The target is a putative auto-transporter adhesin head GIN domain-containing protein from Cytophagales.

Target sequence: MTMKKIFLYTLSLFVLLINHACNPAECLKRTGEIVKEERTVSDFTSILISDNIEVILRNDTIRTITVEAGKNLISSVKTEVKGSILKVTNENTCDWSRSYNTPVKMSIGAKFVQNIEHFGFSKLHTTETLEVNDLNILCKNSGDIDLKIQANRINLFTSSTSYIHLEGSSSTAFLHTNGMGEIFAEKLRVEKLDVLHENINNMHVFPVKSLNVTFNPQNQGNVFYYNEPENIQVGGTGIGKVIKK

Starting minibinder sequence: MKVLKIRTFPLTDSTFYIVRVEADSGDIKDVFVQIFPDGRVLASVSYPEDDDNHDVDIIIEVRDKAIELLKQ

This is the structural model for those sequences.
Amino acid sequence: MTMKKIFLYTLSLFVLLINHACNPAECLKRTGEIVKEERTVSDFTSILISDNIEVILRNDTIRTITVEAGKNLISSVKTEVKGSILKVTNENTCDWSRSYNTPVKMSIGAKFVQNIEHFGFSKLHTTETLEVNDLNILCKNSGDIDLKIQANRINLFTSSTSYIHLEGSSSTAFLHTNGMGEIFAEKLRVEKLDVLHENINNMHVFPVKSLNVTFNPQNQGNVFYYNEPENIQVGGTGIGKVIKK
Amino acid sequence: MKVLKIRTFPLTDSTFYIVRVEADSGDIKDVFVQIFPDGRVLASVSYPEDDDNHDVDIIIEVRDKAIELLKQ
Repeated sequence: MTMKKIFLYTLSLFVLLINHACNPAECLKRTGEIVKEERTVSDFTSILISDNIEVILRNDTIRTITVEAGKNLISSVKTEVKGSILKVTNENTCDWSRSYNTPVKMSIGAKFVQNIEHFGFSKLHTTETLEVNDLNILCKNSGDIDLKIQANRINLFTSSTSYIHLEGSSSTAFLHTNGMGEIFAEKLRVEKLDVLHENINNMHVFPVKSLNVTFNPQNQGNVFYYNEPENIQVGGTGIGKVIKK
Repeated sequence: MKVLKIRTFPLTDSTFYIVRVEADSGDIKDVFVQIFPDGRVLASVSYPEDDDNHDVDIIIEVRDKAIELLKQ
């Protein structure tokens, strides 16, 4: 009994371990070939991004979304409009996506978009300059932002660990940071810039006519400006500095 | 919707508000609202650290009610 039962027990344990490992391997194999799918959606003015979805914003008004994903995953990538909000989600159950790469990409026409809520973990970006009138951007989790924008008004609030790159021009902007990520907007020409800095990391800006910075008491990070505006105002009780680069 | 706190920030050409609310569902949201002198509004809905329910119906509820409150 002893040797035979020990062998059967160790073999059973080994089989259980192999079967457990197959479940993770099966999740990896479920991606399949990369395919593209075009989806026509109802009109929207807001985008809500969740999960590991890389989003590319197009400078057009076409309501056809291009979705690129593995053929076995693409049906779980949702693009739904309600109340003028386009919500994009990835309902796949394998949680291997805490890595730097996303298996899902989307291309979305955004000239009529007024609001973007980036609650995802992958990059939100443009490959061409997005021309909008007023644009409001929230960034919460860890997805990076890399946008080229020409606008009248840009608002950005971040409470994320994301790195945020903004480039282009705007008549006004309001940049509000309450996270740990860094904002690189030294290539964004802003005529009148308002800043609310509640973050321990730095912000980089290019004000043309005015820079108005408020440092919240918990702030420690600096605001670096890369052009001398006509007017600089600094307020609040934080310890950060406004520093010319 | 129940208003828990309002923070107000005068900006150069507008007023910015952060309205913390409890939705009818009990979820806590932060509604970010910027109001311009010409009456235009930019709004978005975020959540505090421990409430990440992204239900669109909740977002619409708190956004629209916060805008209505602030424009009185």

All structures and binding effects here are model predictions, so experiments might show something different.

The first change, H54V, may render the binder less potent than the starting design, according to the prediction. In this binder loop, histidine and valine both make a backbone hydrogen bond to target K87 and rest against target F119. Valine also reaches target L48, while binder Y47 loses its hydrogen bond to target N141. These small shifts leave the cause unclear.

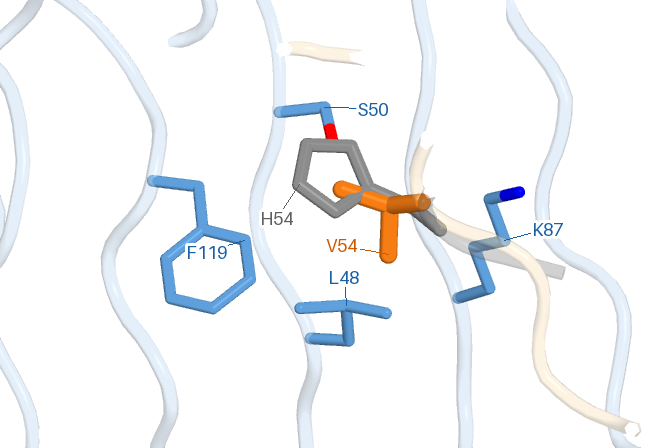
H54V near target L48, S50, K87 and F119, with the old side chain gray, the new one orange and target residues blue. Dashes in these pictures mark polar contacts in a single prediction; the text follows the consensus of the predictions, so the two can differ.

Following F16V and L42H together, the binder is predicted to bind more weakly. V16 retains the contact with target F174. On binder strand 4, L42 lies against target D134 and N136, whereas histidine hydrogen-bonds to D134 and leaves N136. Binder F32 and S44 lose some packing too. A looser fit may be responsible, but neither change is isolated.

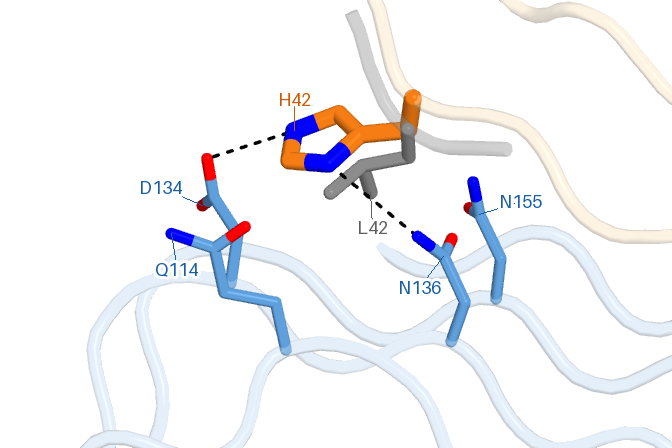
L42H beside target Q114, D134, N136 and N155.

Under I59R, predicted affinity for the target goes up. From the binder's helix, isoleucine only grazes target L48, I85 and E117. Arginine lies against target L48 and F119 and forms a salt bridge with E117, plausibly using both its long hydrocarbon stem and its charged tip. Binder D13 also gains a salt bridge to target R153. This mutant becomes the running best.

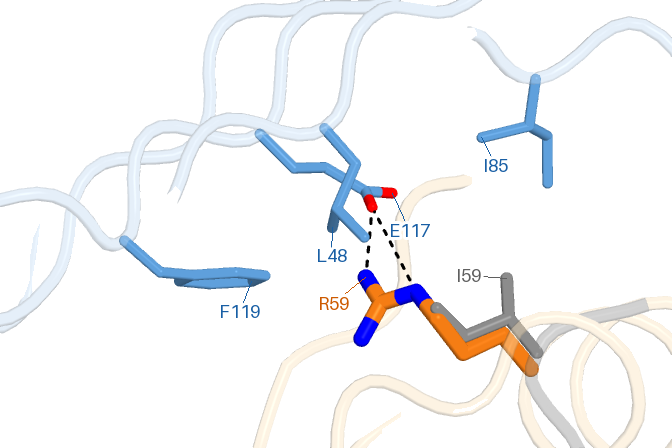
I59R among target L48, I85, E117 and F119.

F9H with F32L is expected to render the binder more potent than the running best. On binder strand 1, histidine keeps the contact with target L196 and adds target T214. On strand 3, the smaller leucine holds target F157 but gives up target L138, and binder F16 trades target F157 for H176. Either change could account for the gain, and both are carried forward.

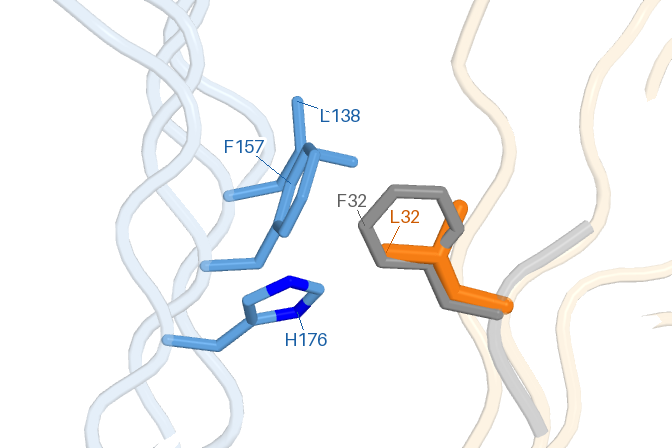
F32L with target L138, F157 and H176.

Following F36Y, the modelled binder binds about as strongly as before. Either ring sits against target R153, and the added hydroxyl hydrogen-bonds to target N155 as nearby salt bridges rearrange. The new bond may only repay the cost of removing water from its partners. F36 stays.

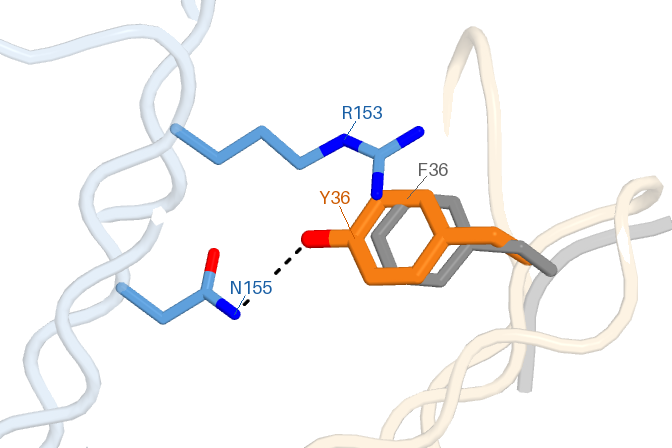
F36Y next to target R153 and N155.

Under L42T and D55Q, computed affinity falls sharply. In the running best, binder L42 rests on target N136, and binder loop residue D55 hardly reaches target K87. The mutant cannot be placed reliably on the target, so its contacts are unknown. Shortening the leucine or removing the loop's charge could each matter, and both changes are dropped.

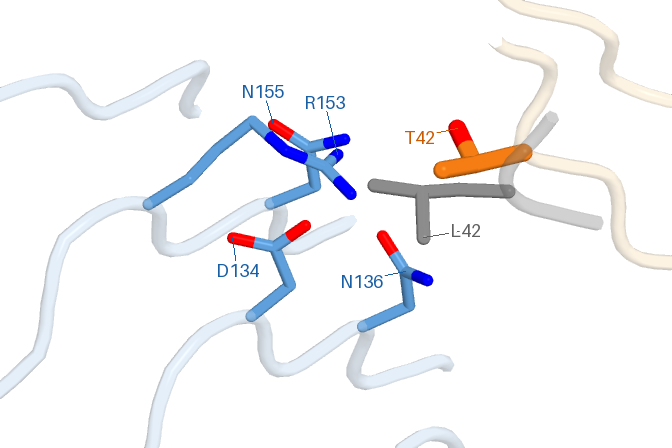
L42T with target D134, N136, R153 and N155.

The reversion R59I may leave the binder about as potent as the running best, by prediction. The salt bridge to target E117 and the contact with target F119 disappear, but binder Y47 regains its bond to target N141 and binder H54 meets target L48. These may compensate, suggesting that the value of arginine depends on the rest of the interface. The running best keeps R59.

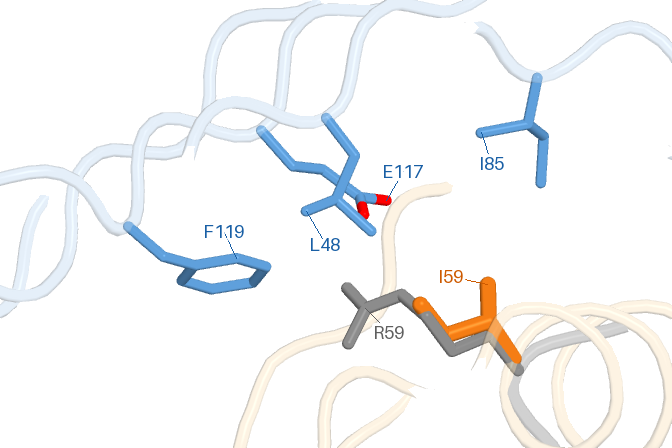
R59I among target L48, I85, E117 and F119.

Following L42Q, the binder is expected to bind more weakly. Glutamine preserves the contact with target N136 and adds hydrogen bonds to target N155 and the backbone of target Q114. Partly burying an amide may cost more than these bonds return. A preference for leucine would also fit the paired mutants containing L42H and L42T, and L42 stays.

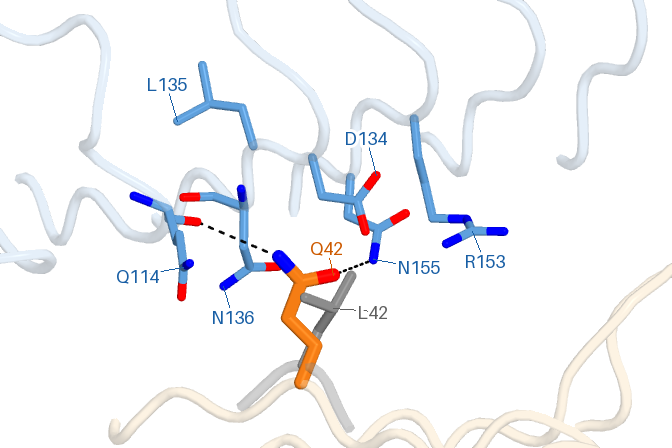
L42Q surrounded by target Q114, D134, N136 and N155.

Under F16V combined with I60R, modelled affinity drops steeply. Beforehand, binder F16 leans on target F174 and H176, and binder I60, in the helix, meets target I85. Afterwards, no dependable binding arrangement emerges. Losing an aromatic ring or charging a hydrophobic contact could each do harm, but their effects cannot be separated. Neither is kept.

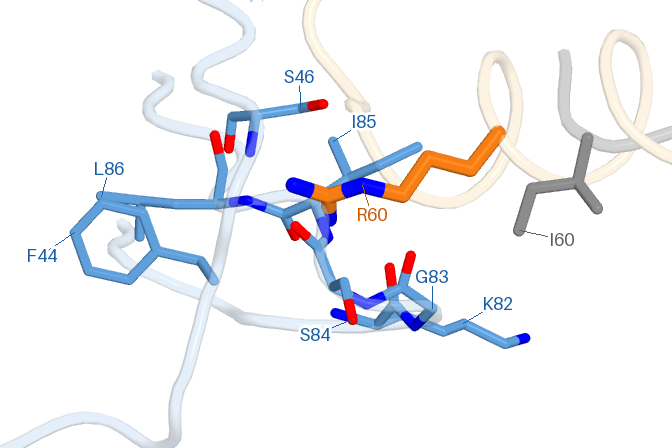
I60R overlaid on the earlier design's pose, near target K82, G83, S84 and I85.

Q34N is predicted to render the binder more potent than the running best. The shorter amide on binder strand 3 still hydrogen-bonds to target N155. New hydrogen bonds join binder T12 to target N212 and the backbone of binder A43 to target N136, so the shorter side chain may let the surfaces settle closer. Q34N joins the running best.

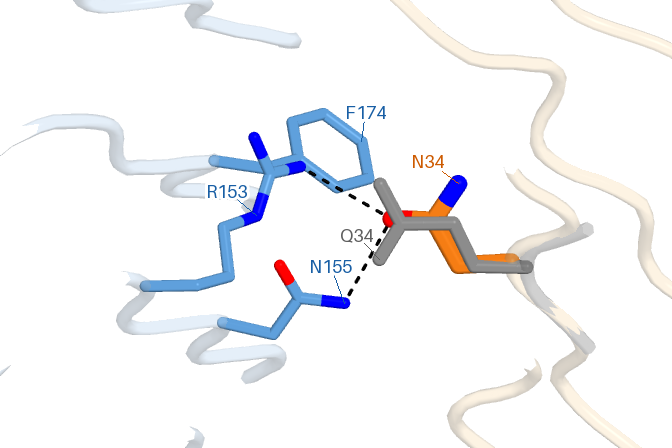
Q34N beside target R153, N155 and F174.

Following E49W, computed binding is about as strong as before. Glutamate and tryptophan alike only brush target K140 from this binder loop, so the large ring apparently finds no surface to cover. E49 stays.

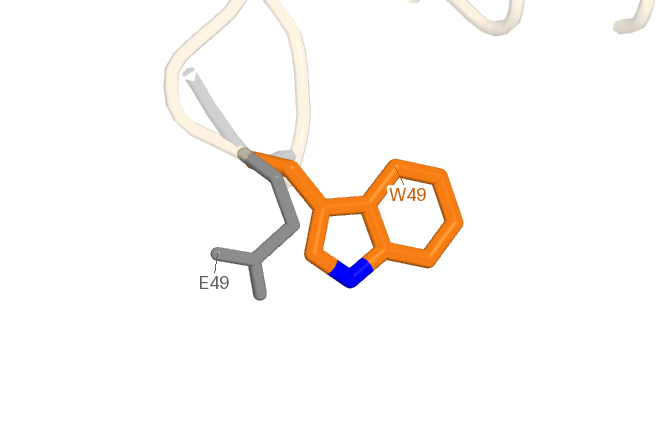
E49W, with no target residue close enough to be drawn.

Under A43T, predicted affinity holds steady. Both residues hydrogen-bond to target N136 through the binder's backbone, which probably explains why this side-chain swap matters little. A43 is retained.

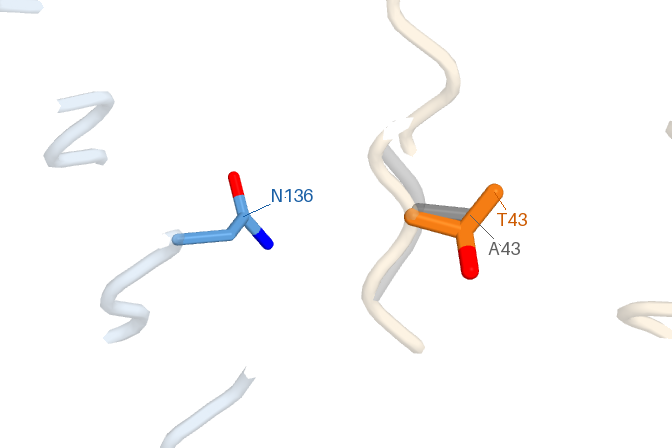
A43T next to target N136.

H9I with V56F is expected to leave the binder about as potent as the running best. Valine contacts target K82, I85 and K87, and phenylalanine extends that patch to E80 and V81. Meanwhile, binder I9 keeps target L196 but loses target T214, and binder A43 loses its backbone bond to target N136. Gains and losses may cancel, and the pair is set aside.

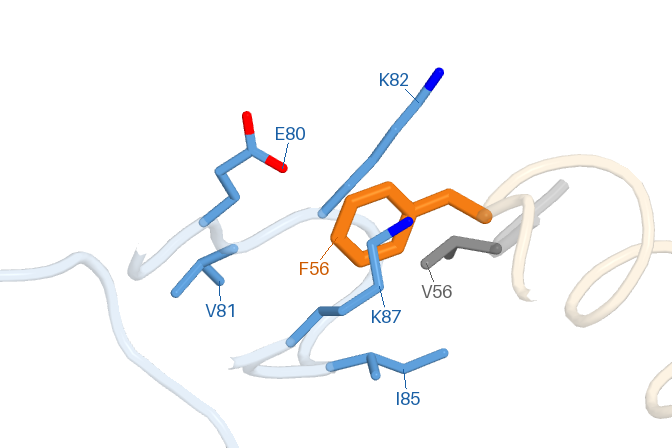
V56F against target E80, V81, K82, I85 and K87.

Following R7S and T12H, the binder is predicted to bind about as strongly as before. Serine gives up the salt bridge to target E198. Histidine preserves threonine's hydrogen bonds to target D194 and exchanges the bond to target N212 for contact with target T172 and K192. The changes may offset each other or both be minor, and neither is carried forward.

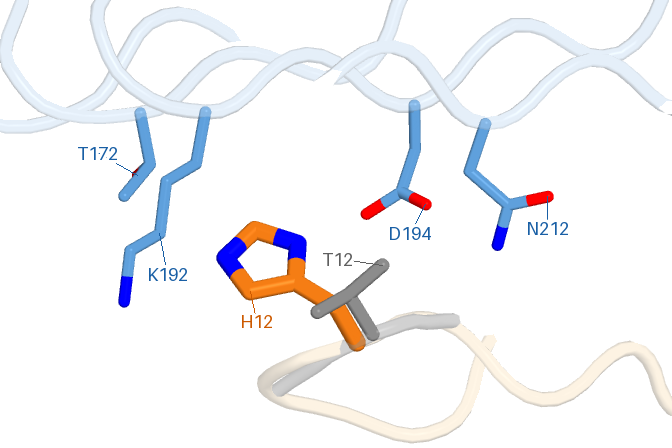
T12H among target T172, K192, D194 and N212.

Under Y47R and R63H, computed affinity goes down. Binder R47 keeps the contact with target F119 and the backbone bond to target K140, but loses tyrosine's packing against that lysine. Binder position 63 loses only a glancing contact with target I85. Placing a positive charge beside K140 is a plausible cause, though it is not tested alone. The running best is unchanged.

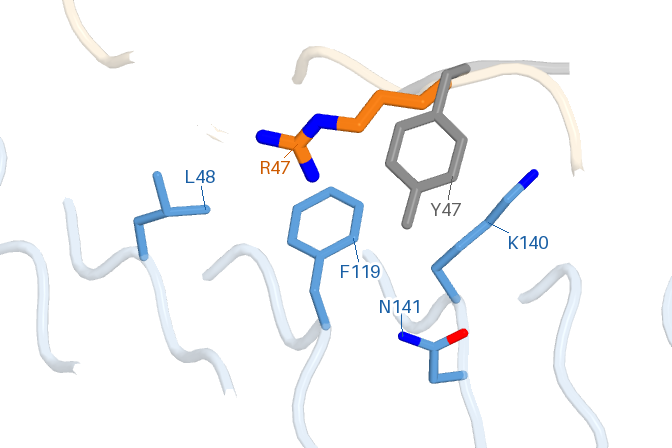
Y47R near target L48, F119, K140 and N141.

S46T may render the binder no more or less potent than the running best, as modelled. Serine on binder strand 4 skims target F119, L138 and K140, while threonine, with its extra methyl group, makes fuller contact with the first two. The added surface seems too small to matter, and S46 stays.

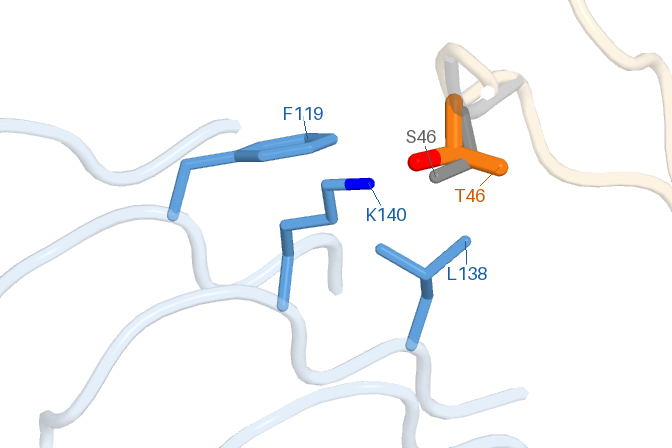
S46T with target F119, L138 and K140.

Following E49D, expected binding remains about as strong as before. The shorter acid, like glutamate, has only marginal contact with target K140, which again suggests a tolerant position. Binder T12 loses its bond to target N212 at no evident cost. The change is not kept.

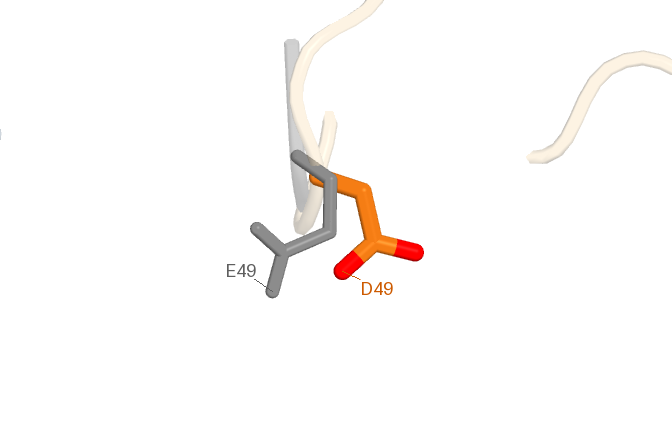
E49D, with no target residue near enough to show.

Under I18L, modelled affinity holds steady. Isoleucine on binder strand 2 scarcely reaches target H176, and leucine has no lasting target contact, so there is probably little to lose. I18 stays.

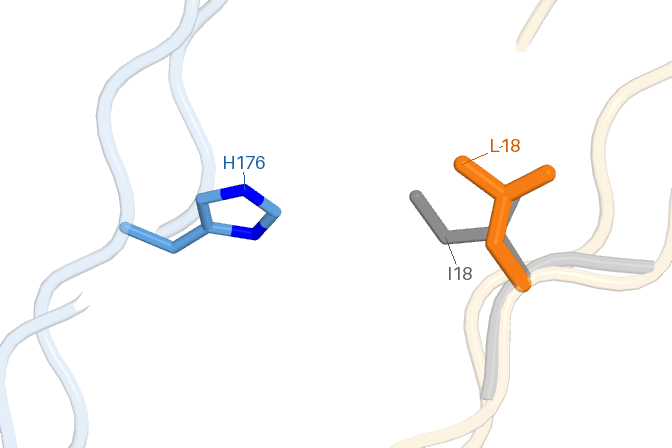
I18L beside target H176.

The overall best is the mutant carrying F9H, F32L, Q34N and I59R. It is predicted to bind far better than the starting design, with a confidently modelled interface.

Final sequence: MKVLKIRTHPLTDSTFYIVRVEADSGDIKDVLVNIFPDGRVLASVSYPEDDDNHDVDIRIEVRDKAIELLKQ

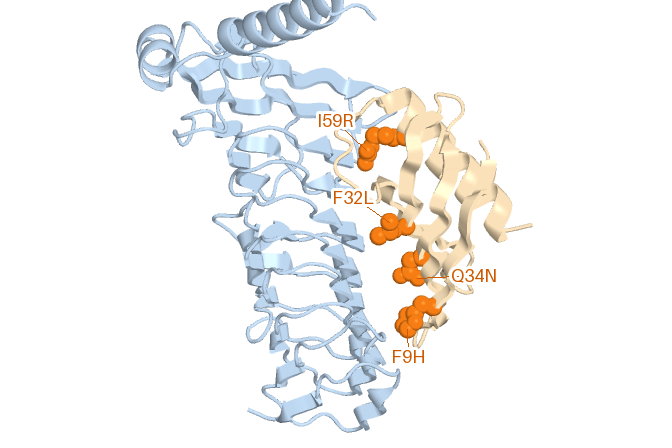
The whole final complex, with the target pale blue, the binder pale orange and the side chains that differ from the start as orange spheres.

The predictions favor a binder that covers the target's strands with hydrophobic and aromatic side chains: L11 and F16 at target F174, L32 at target F157, F36 along target R153, and V56 and I60 at target I85. Leucine is preferred at binder position 42, even though its target neighbors D134 and N136 are polar. Binder H9, favored together with L32, lies against target L196 and T214, and binder Y47 offers a ring to target F119 and K140.

Among polar contacts, the predictions favor a short amide at binder position 34, facing target N155. Backbone hydrogen bonds run from binder T12, A43, V45, Y47 and H54 to target D194, N136, E117, K140 and K87, respectively. Binder R40 and D57 pair with target D134 and K82, and binder R59 pairs with target E117, though its benefit depends on context.

The predictions argue against a polar residue at binder position 42 and valine at 54. Less certainly, since each appears only alongside another change, they also argue against F16V, D55Q, Y47R, R63H and I60R. Extra bulk at binder position 49, or an extra hydrogen bond from 36, brings no predicted gain.